Mutating a minibinder against a glutathione transferase

The target was a glutathione transferase from Endopterygota.

Target sequence: MKLYVVDDGPPSLACRMTFKLLNIPFEQIEVNYNVGEHLTETYAKLNPQKEIPVLDDNGFLLSEHIAIMQYICDKYAPDSQAYPKDPTLRALVNHRLCFNMAHFYSAIAPYTLGTIYFEYPRNAVGLKRVHMALEVFEEYLKRIGKKYVVADHITIADFPLVTSMICLEGIAFPYDKFTRVKTWYETFKRENPELWAIAEGGLKVIQEIEKNPPDLSKLDHPIHPVRKTAKH

Starting binder sequence: RETLEEVLERLAEKYGEDFARMVKDVYDYYYFQYNFWPFFSRPNSPDFFIGSDEFDEDLRDFMKEEGMTEEEIREAMREIEREFRRL

Every structure and binding effect described here was predicted by computation, not measured.

The first mutant, Y27F with Y31N and D61N, scored level with the starting design, which remained the reference. Binder position 27 had no steady contact either way, position 31 lost a glancing touch on target Tyr120, and position 61 still grazed target Lys128. These sites appeared peripheral.

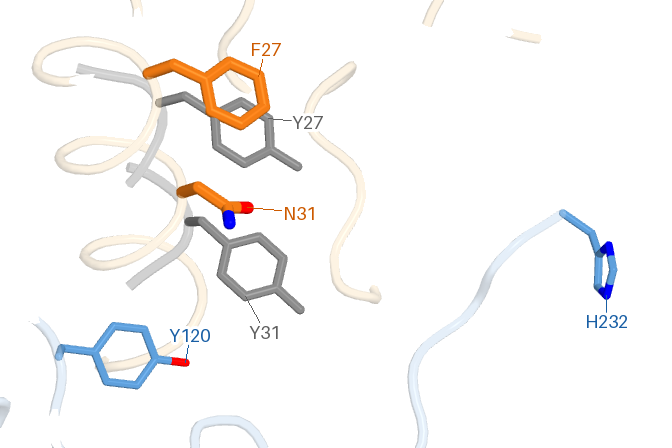
Y31N and Y27F near target Tyr120 and His232, with old side chains gray, new ones orange and target residues blue. Only one of the repeated predictions is pictured each time, with dashes for its possible hydrogen bonds; the text goes by what most predictions agree on, which may be fewer bonds.

F36E, F39V and D58K together were predicted to destabilize the complex severely, and no reliable pose emerged. Binder Phe36 had lain against target Ala109, Leu113, Gly114 and Phe118, while binder Asp58 had formed a salt bridge with target Arg129. A carboxylate on that nonpolar patch and a lysine facing arginine were both plausible causes.

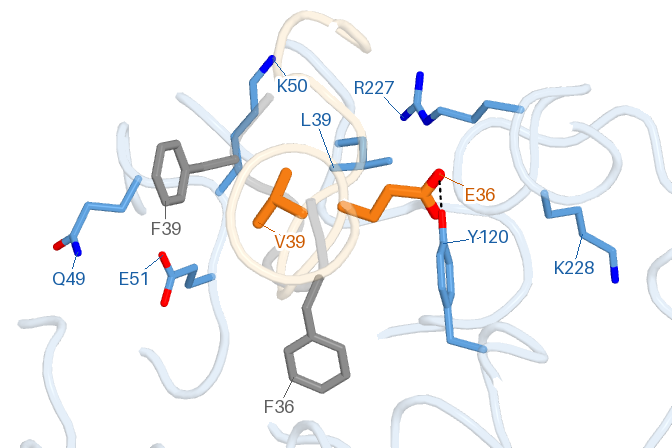
F36E and F39V, with target Gln49, Glu51 and Tyr120.

Pairing F39G with R78E was expected to make little difference, and the reference stood. The binder's loop residue Phe39 had only brushed target Gln49 and Glu51, and position 78 made no steady contact. The pose shifted, drawing binder Phe36 off target Ala109 and Gly114 at no apparent net cost.

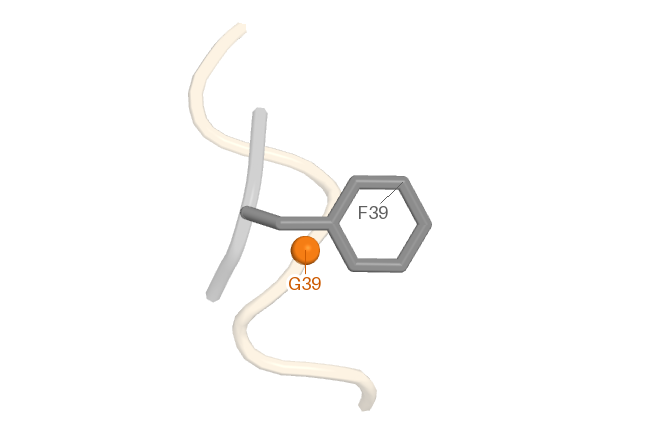
F39G, with the old binder laid onto the new pose.

The mutant carrying Y29E and F36L scored far below the reference and could not be placed with confidence. It lacked two rings of binder helix 2: Phe36, and Tyr29, which had covered target Val125, Gly126 and Arg129. Losing so much packing surface probably mattered, though neither mutation was tested alone.

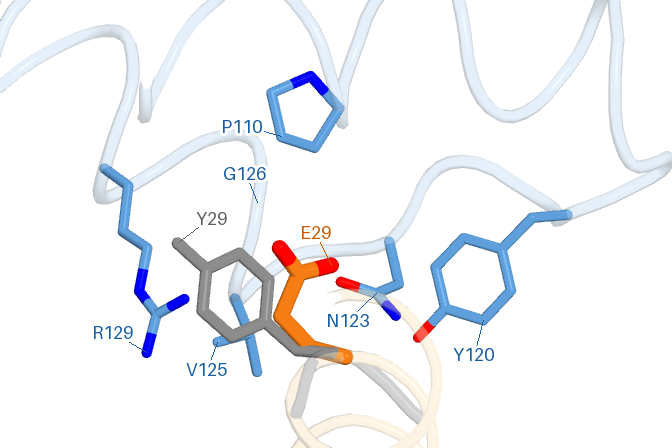
Y29E, with target Val125, Gly126 and Arg129.

D58T and E65D, both in binder helix 3, were predicted to stabilize the complex, and this mutant became the reference. Thr58 replaced the salt bridge to target Arg129 with a hydrogen bond. Meanwhile binder Asp65 formed a salt bridge with target Lys128, which the longer glutamate had scarcely touched. The new ion pair may have outweighed the old one.

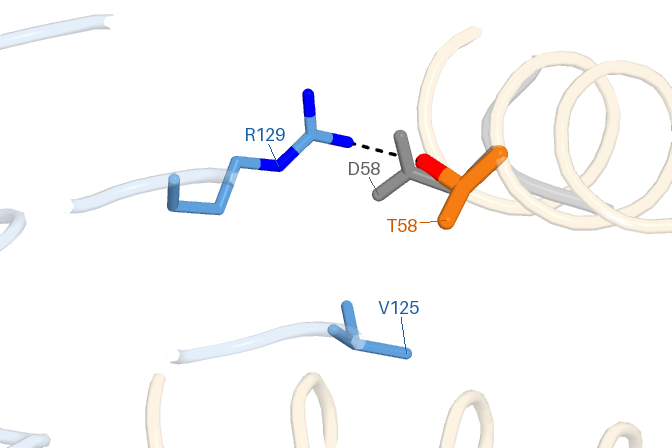
D58T, with target Val125 and Arg129.

Y29V, S41V and F62M were together expected to hurt. Binder Val29 no longer reached target Gly126, and binder Met62 kept target Val125 but lost the Ala124 and Lys128 contacts of the phenylalanine. Position 41 gave up a faint touch on target Pro222. The pose shifted, and the hydrogen bond to target Arg129 passed from binder Thr58 to Gln33. Broad rings seemed to cover this target helix better.

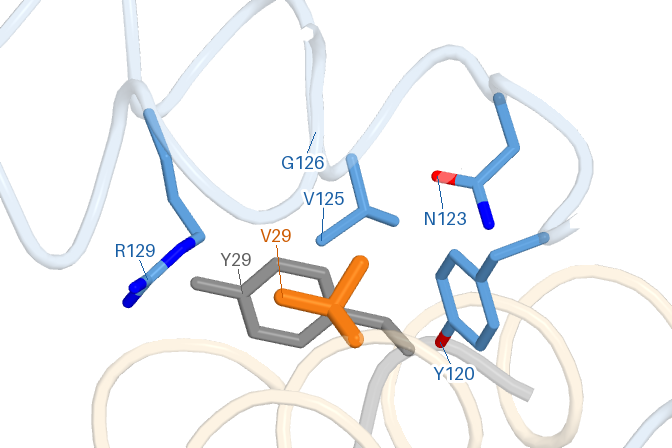
Y29V, with target Val125, Gly126 and Arg129.

With N35I and W37M, the binder scored below the reference. Its Trp37 had rested on target Tyr105, Ala109 and Pro110, whereas neither Met37 nor Ile35 held a steady contact in the shifted pose. A flexible methionine was probably a poor substitute for the flat indole, although N35I may have contributed.

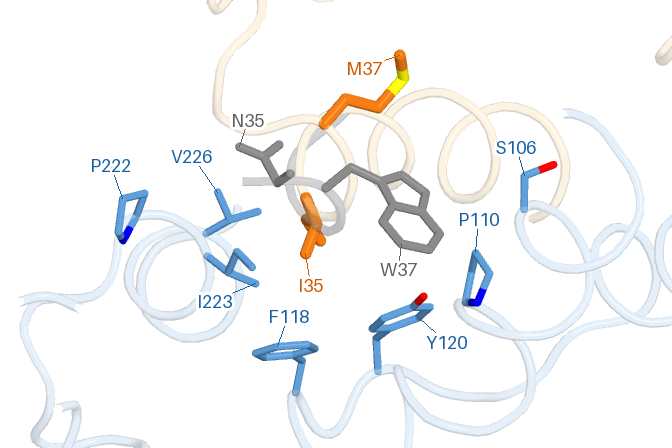
W37M and N35I, with target Pro110, Tyr120 and Ile223.

F36V combined with F39G scored above the reference and replaced it. Binder Val36 retained only target Phe118 from the phenylalanine's broad footprint, but the pose adjusted. Binder Trp37 left target Tyr105 and gained Leu113 and Phe118, and binder Pro38 also met target Phe118. The smaller side chain and more flexible loop may have let the tryptophan settle onto the nonpolar patch. F39G had been neutral alongside R78E, which pointed to F36V or to the combination.

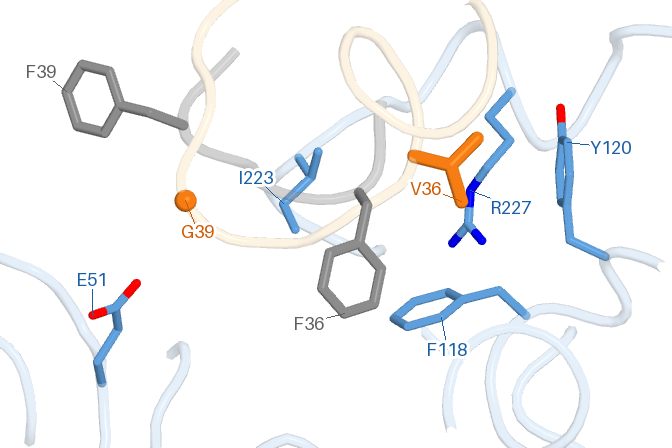
F36V and F39G, with the old binder laid onto the new pose, near target Glu51 and Phe118.

G39S plus F40W was predicted to destabilize the complex. Where binder Phe40 had made no steady contact, Trp40 lay against target Phe118 and Pro222 through Pro225, hydrogen-bonding to the Ile223 backbone. However, binder Pro38 lost target Phe118. The added contacts brought no net benefit, perhaps because the loop had to give up a favorable shape.

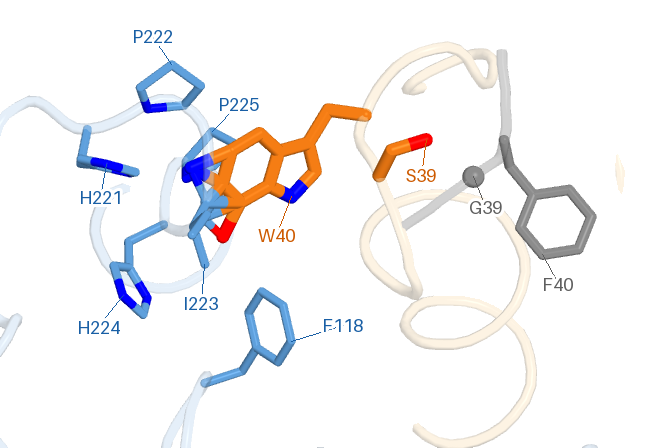
F40W and G39S, with the old binder laid onto the new pose, near target Phe118 and His221 through Pro225.

D25W, Y31W and F40S were expected to hurt badly. Binder Trp25 kept the aspartate's backbone hydrogen bond to target Asn123 and added contact with Ala124. Position 31 still leaned on target His232, and position 40 stayed unengaged. The contacts did not explain so large a drop.

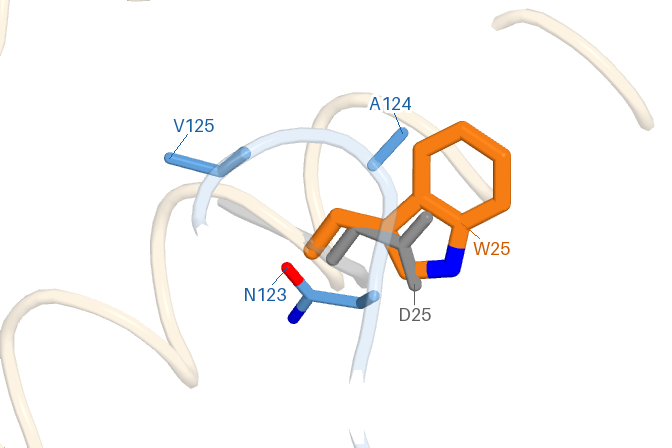
D25W, with target Asn123, Ala124 and Val125.

Q33M, N44D and I80V were expected to help, and all three were carried into the new reference. Only binder position 33 steadily touched the target, meeting its Pro110 both before and after. Methionine may have suited the nonpolar proline ring better than an amide did, but indirect effects from the binder's loop Asp44 or helix 4 Val80 could not be excluded.

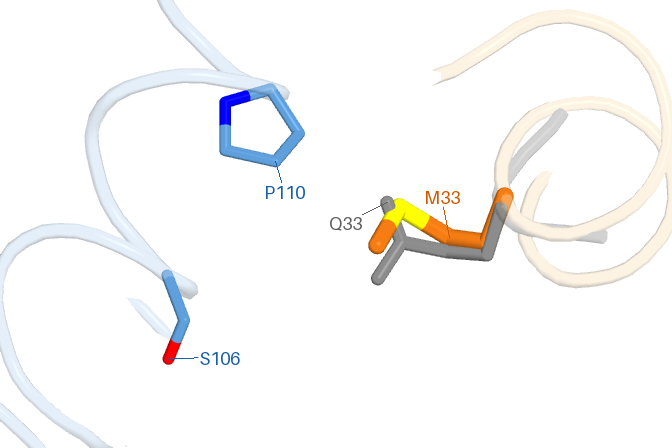
Q33M, with target Ser106 and Pro110.

Predicted stability was essentially unchanged by F48A and F84L, and they were not kept. Neither binder site, one in a loop and one in helix 4, engaged the target before or after, so these rings seemed dispensable for the interface.

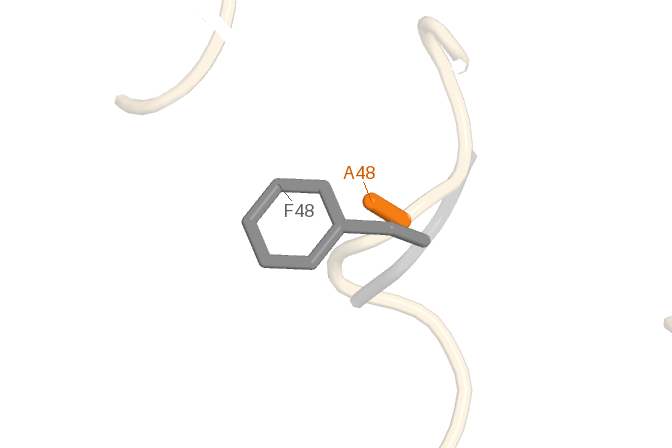
F48A in the binder.

The L4S and D25L mutant scored far below the reference. Binder Leu25 still touched target Asn123 but lost the backbone hydrogen bond, and binder Phe32 came off target Gly114. New links, including binder Ser4 to the target His232 backbone and binder Glu54 to target Arg129, did not compensate. Both bulky replacements of binder Asp25 had now accompanied large drops, suggesting a preference for a small polar residue, although neither was isolated.

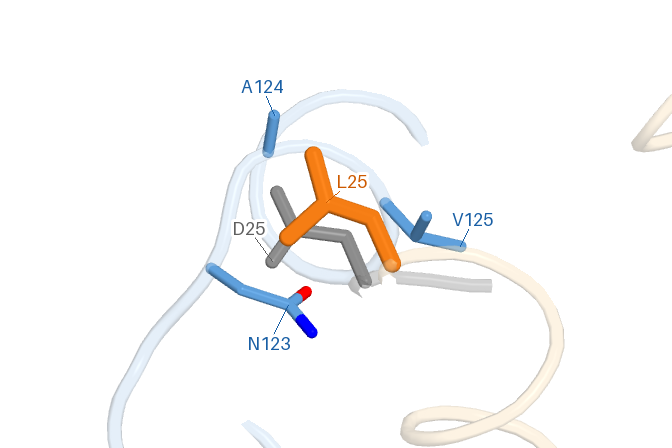
D25L, with target Asn123, Ala124 and Val125.

Introducing D28L and F40A was predicted to destabilize the complex. Binder Asp28 had nestled against target Tyr120 and made a backbone hydrogen bond with it, whereas Leu28 merely skimmed it. Position 40 lost a light touch on target Gln49, the pose moved, and binder Asp25 lost its hydrogen bond to target Asn123. The two aspartates may have helped hold helix 2 in register with this target loop.

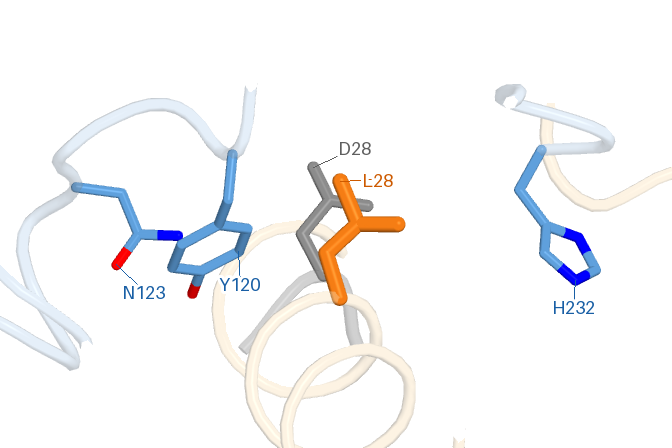
D28L, with target Tyr120, Asn123 and His232.

F32M with W37F scored below the reference. Binder Met32 kept target Pro110 and Tyr120 but let go of Gly114 and Phe118. Binder Phe37 retained the tryptophan's partners and added target Gly114, while binder Val36 gained target Tyr120. Thinner packing at position 32 was a likely cause, though the smaller ring at 37 may also have fitted less well.

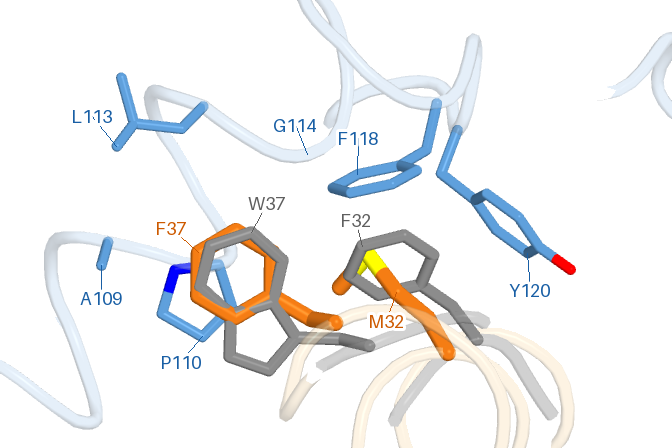
W37F and F32M, with target Pro110, Leu113, Gly114 and Phe118.

The pair Y27L and Y29F was expected to hurt. Binder Phe29 covered target Val125, Gly126 and Arg129 as the tyrosine had, but lacked its hydrogen bond to Arg129. Binder Leu27 only grazed target His232, which binder Tyr31 now also contacted. The missing hydroxyl at position 29 was the simplest explanation, with Y27L a possible contributor.

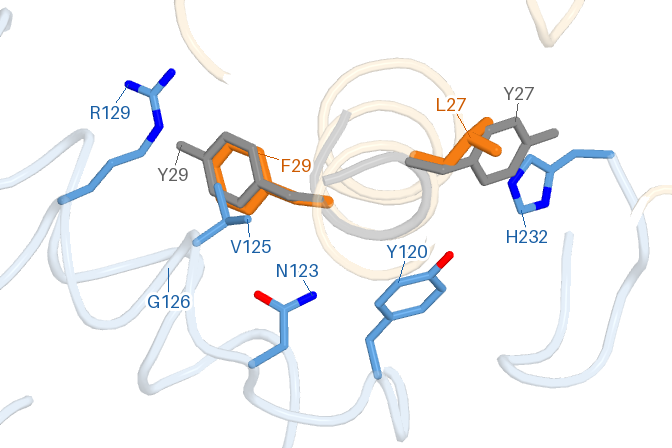
Y29F and Y27L, with target Val125, Gly126, Arg129 and His232.

V26Y, W37M and G39I were predicted to destabilize the complex greatly, leaving no trustworthy pose. Binder Val26 had sat against target Val125, where a tyrosine might not fit, and binder Trp37 had spanned target Ala109, Pro110, Leu113 and Phe118. Crowding, loss of the indole or a loop stiffened by isoleucine could each have played a part.

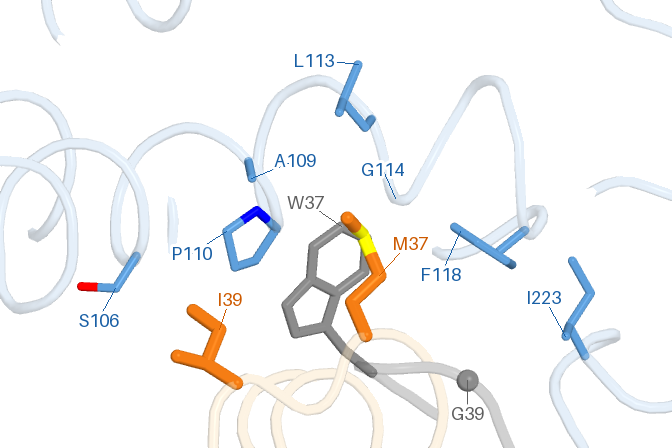
W37M and G39I, with target Ala109, Pro110, Leu113 and Phe118.

The best design overall carried Q33M, F36V, F39G, N44D, D58T, E65D and I80V. It scored far above the start, with a confidently predicted interface.

Final binder sequence: RETLEEVLERLAEKYGEDFARMVKDVYDYYYFMYNVWPGFSRPDSPDFFIGSDEFDETLRDFMKDEGMTEEEIREAMREVEREFRRL

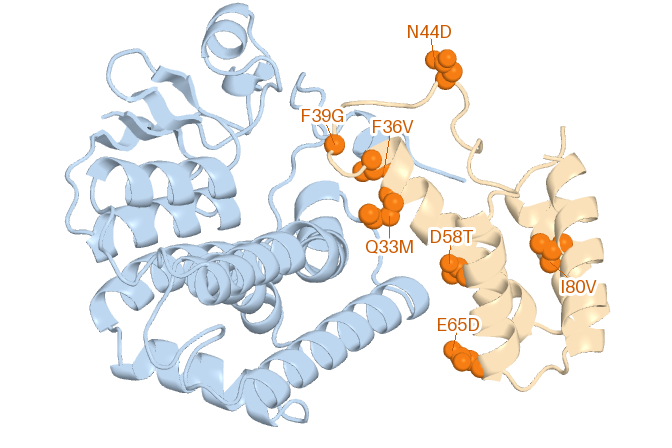
The whole final complex, with the target pale blue, the binder pale orange and side chains that differ from the start as orange spheres.

Because mutations always came in groups, the preferences at single positions remained inferences. The predictions favored nonpolar cover for the target patch of Ala109, Pro110, Leu113, Gly114 and Phe118. The binder supplied it with aromatic Phe32 and Trp37, supported by Met33, a compact Val36 and a flexible Gly39 in the adjoining loop. Against the target helix from Ala124 to Arg129, they favored a small binder Val26, the ring of Phe62, and Tyr29 with its hydroxyl available to target Arg129. Aspartates suited the edges, with binder Asp25 at target Asn123, binder Asp28 at target Tyr120 and binder Asp65 paired with target Lys128.

The predictions disfavored mutants with bulky nonpolar residues at binder positions 25 or 28, negative charge at 29 or 36, lysine at 58, or methionine in place of the rings at 32, 37 and 62. Extra contacts near the target's C-terminal end were no substitute for keeping that central set intact.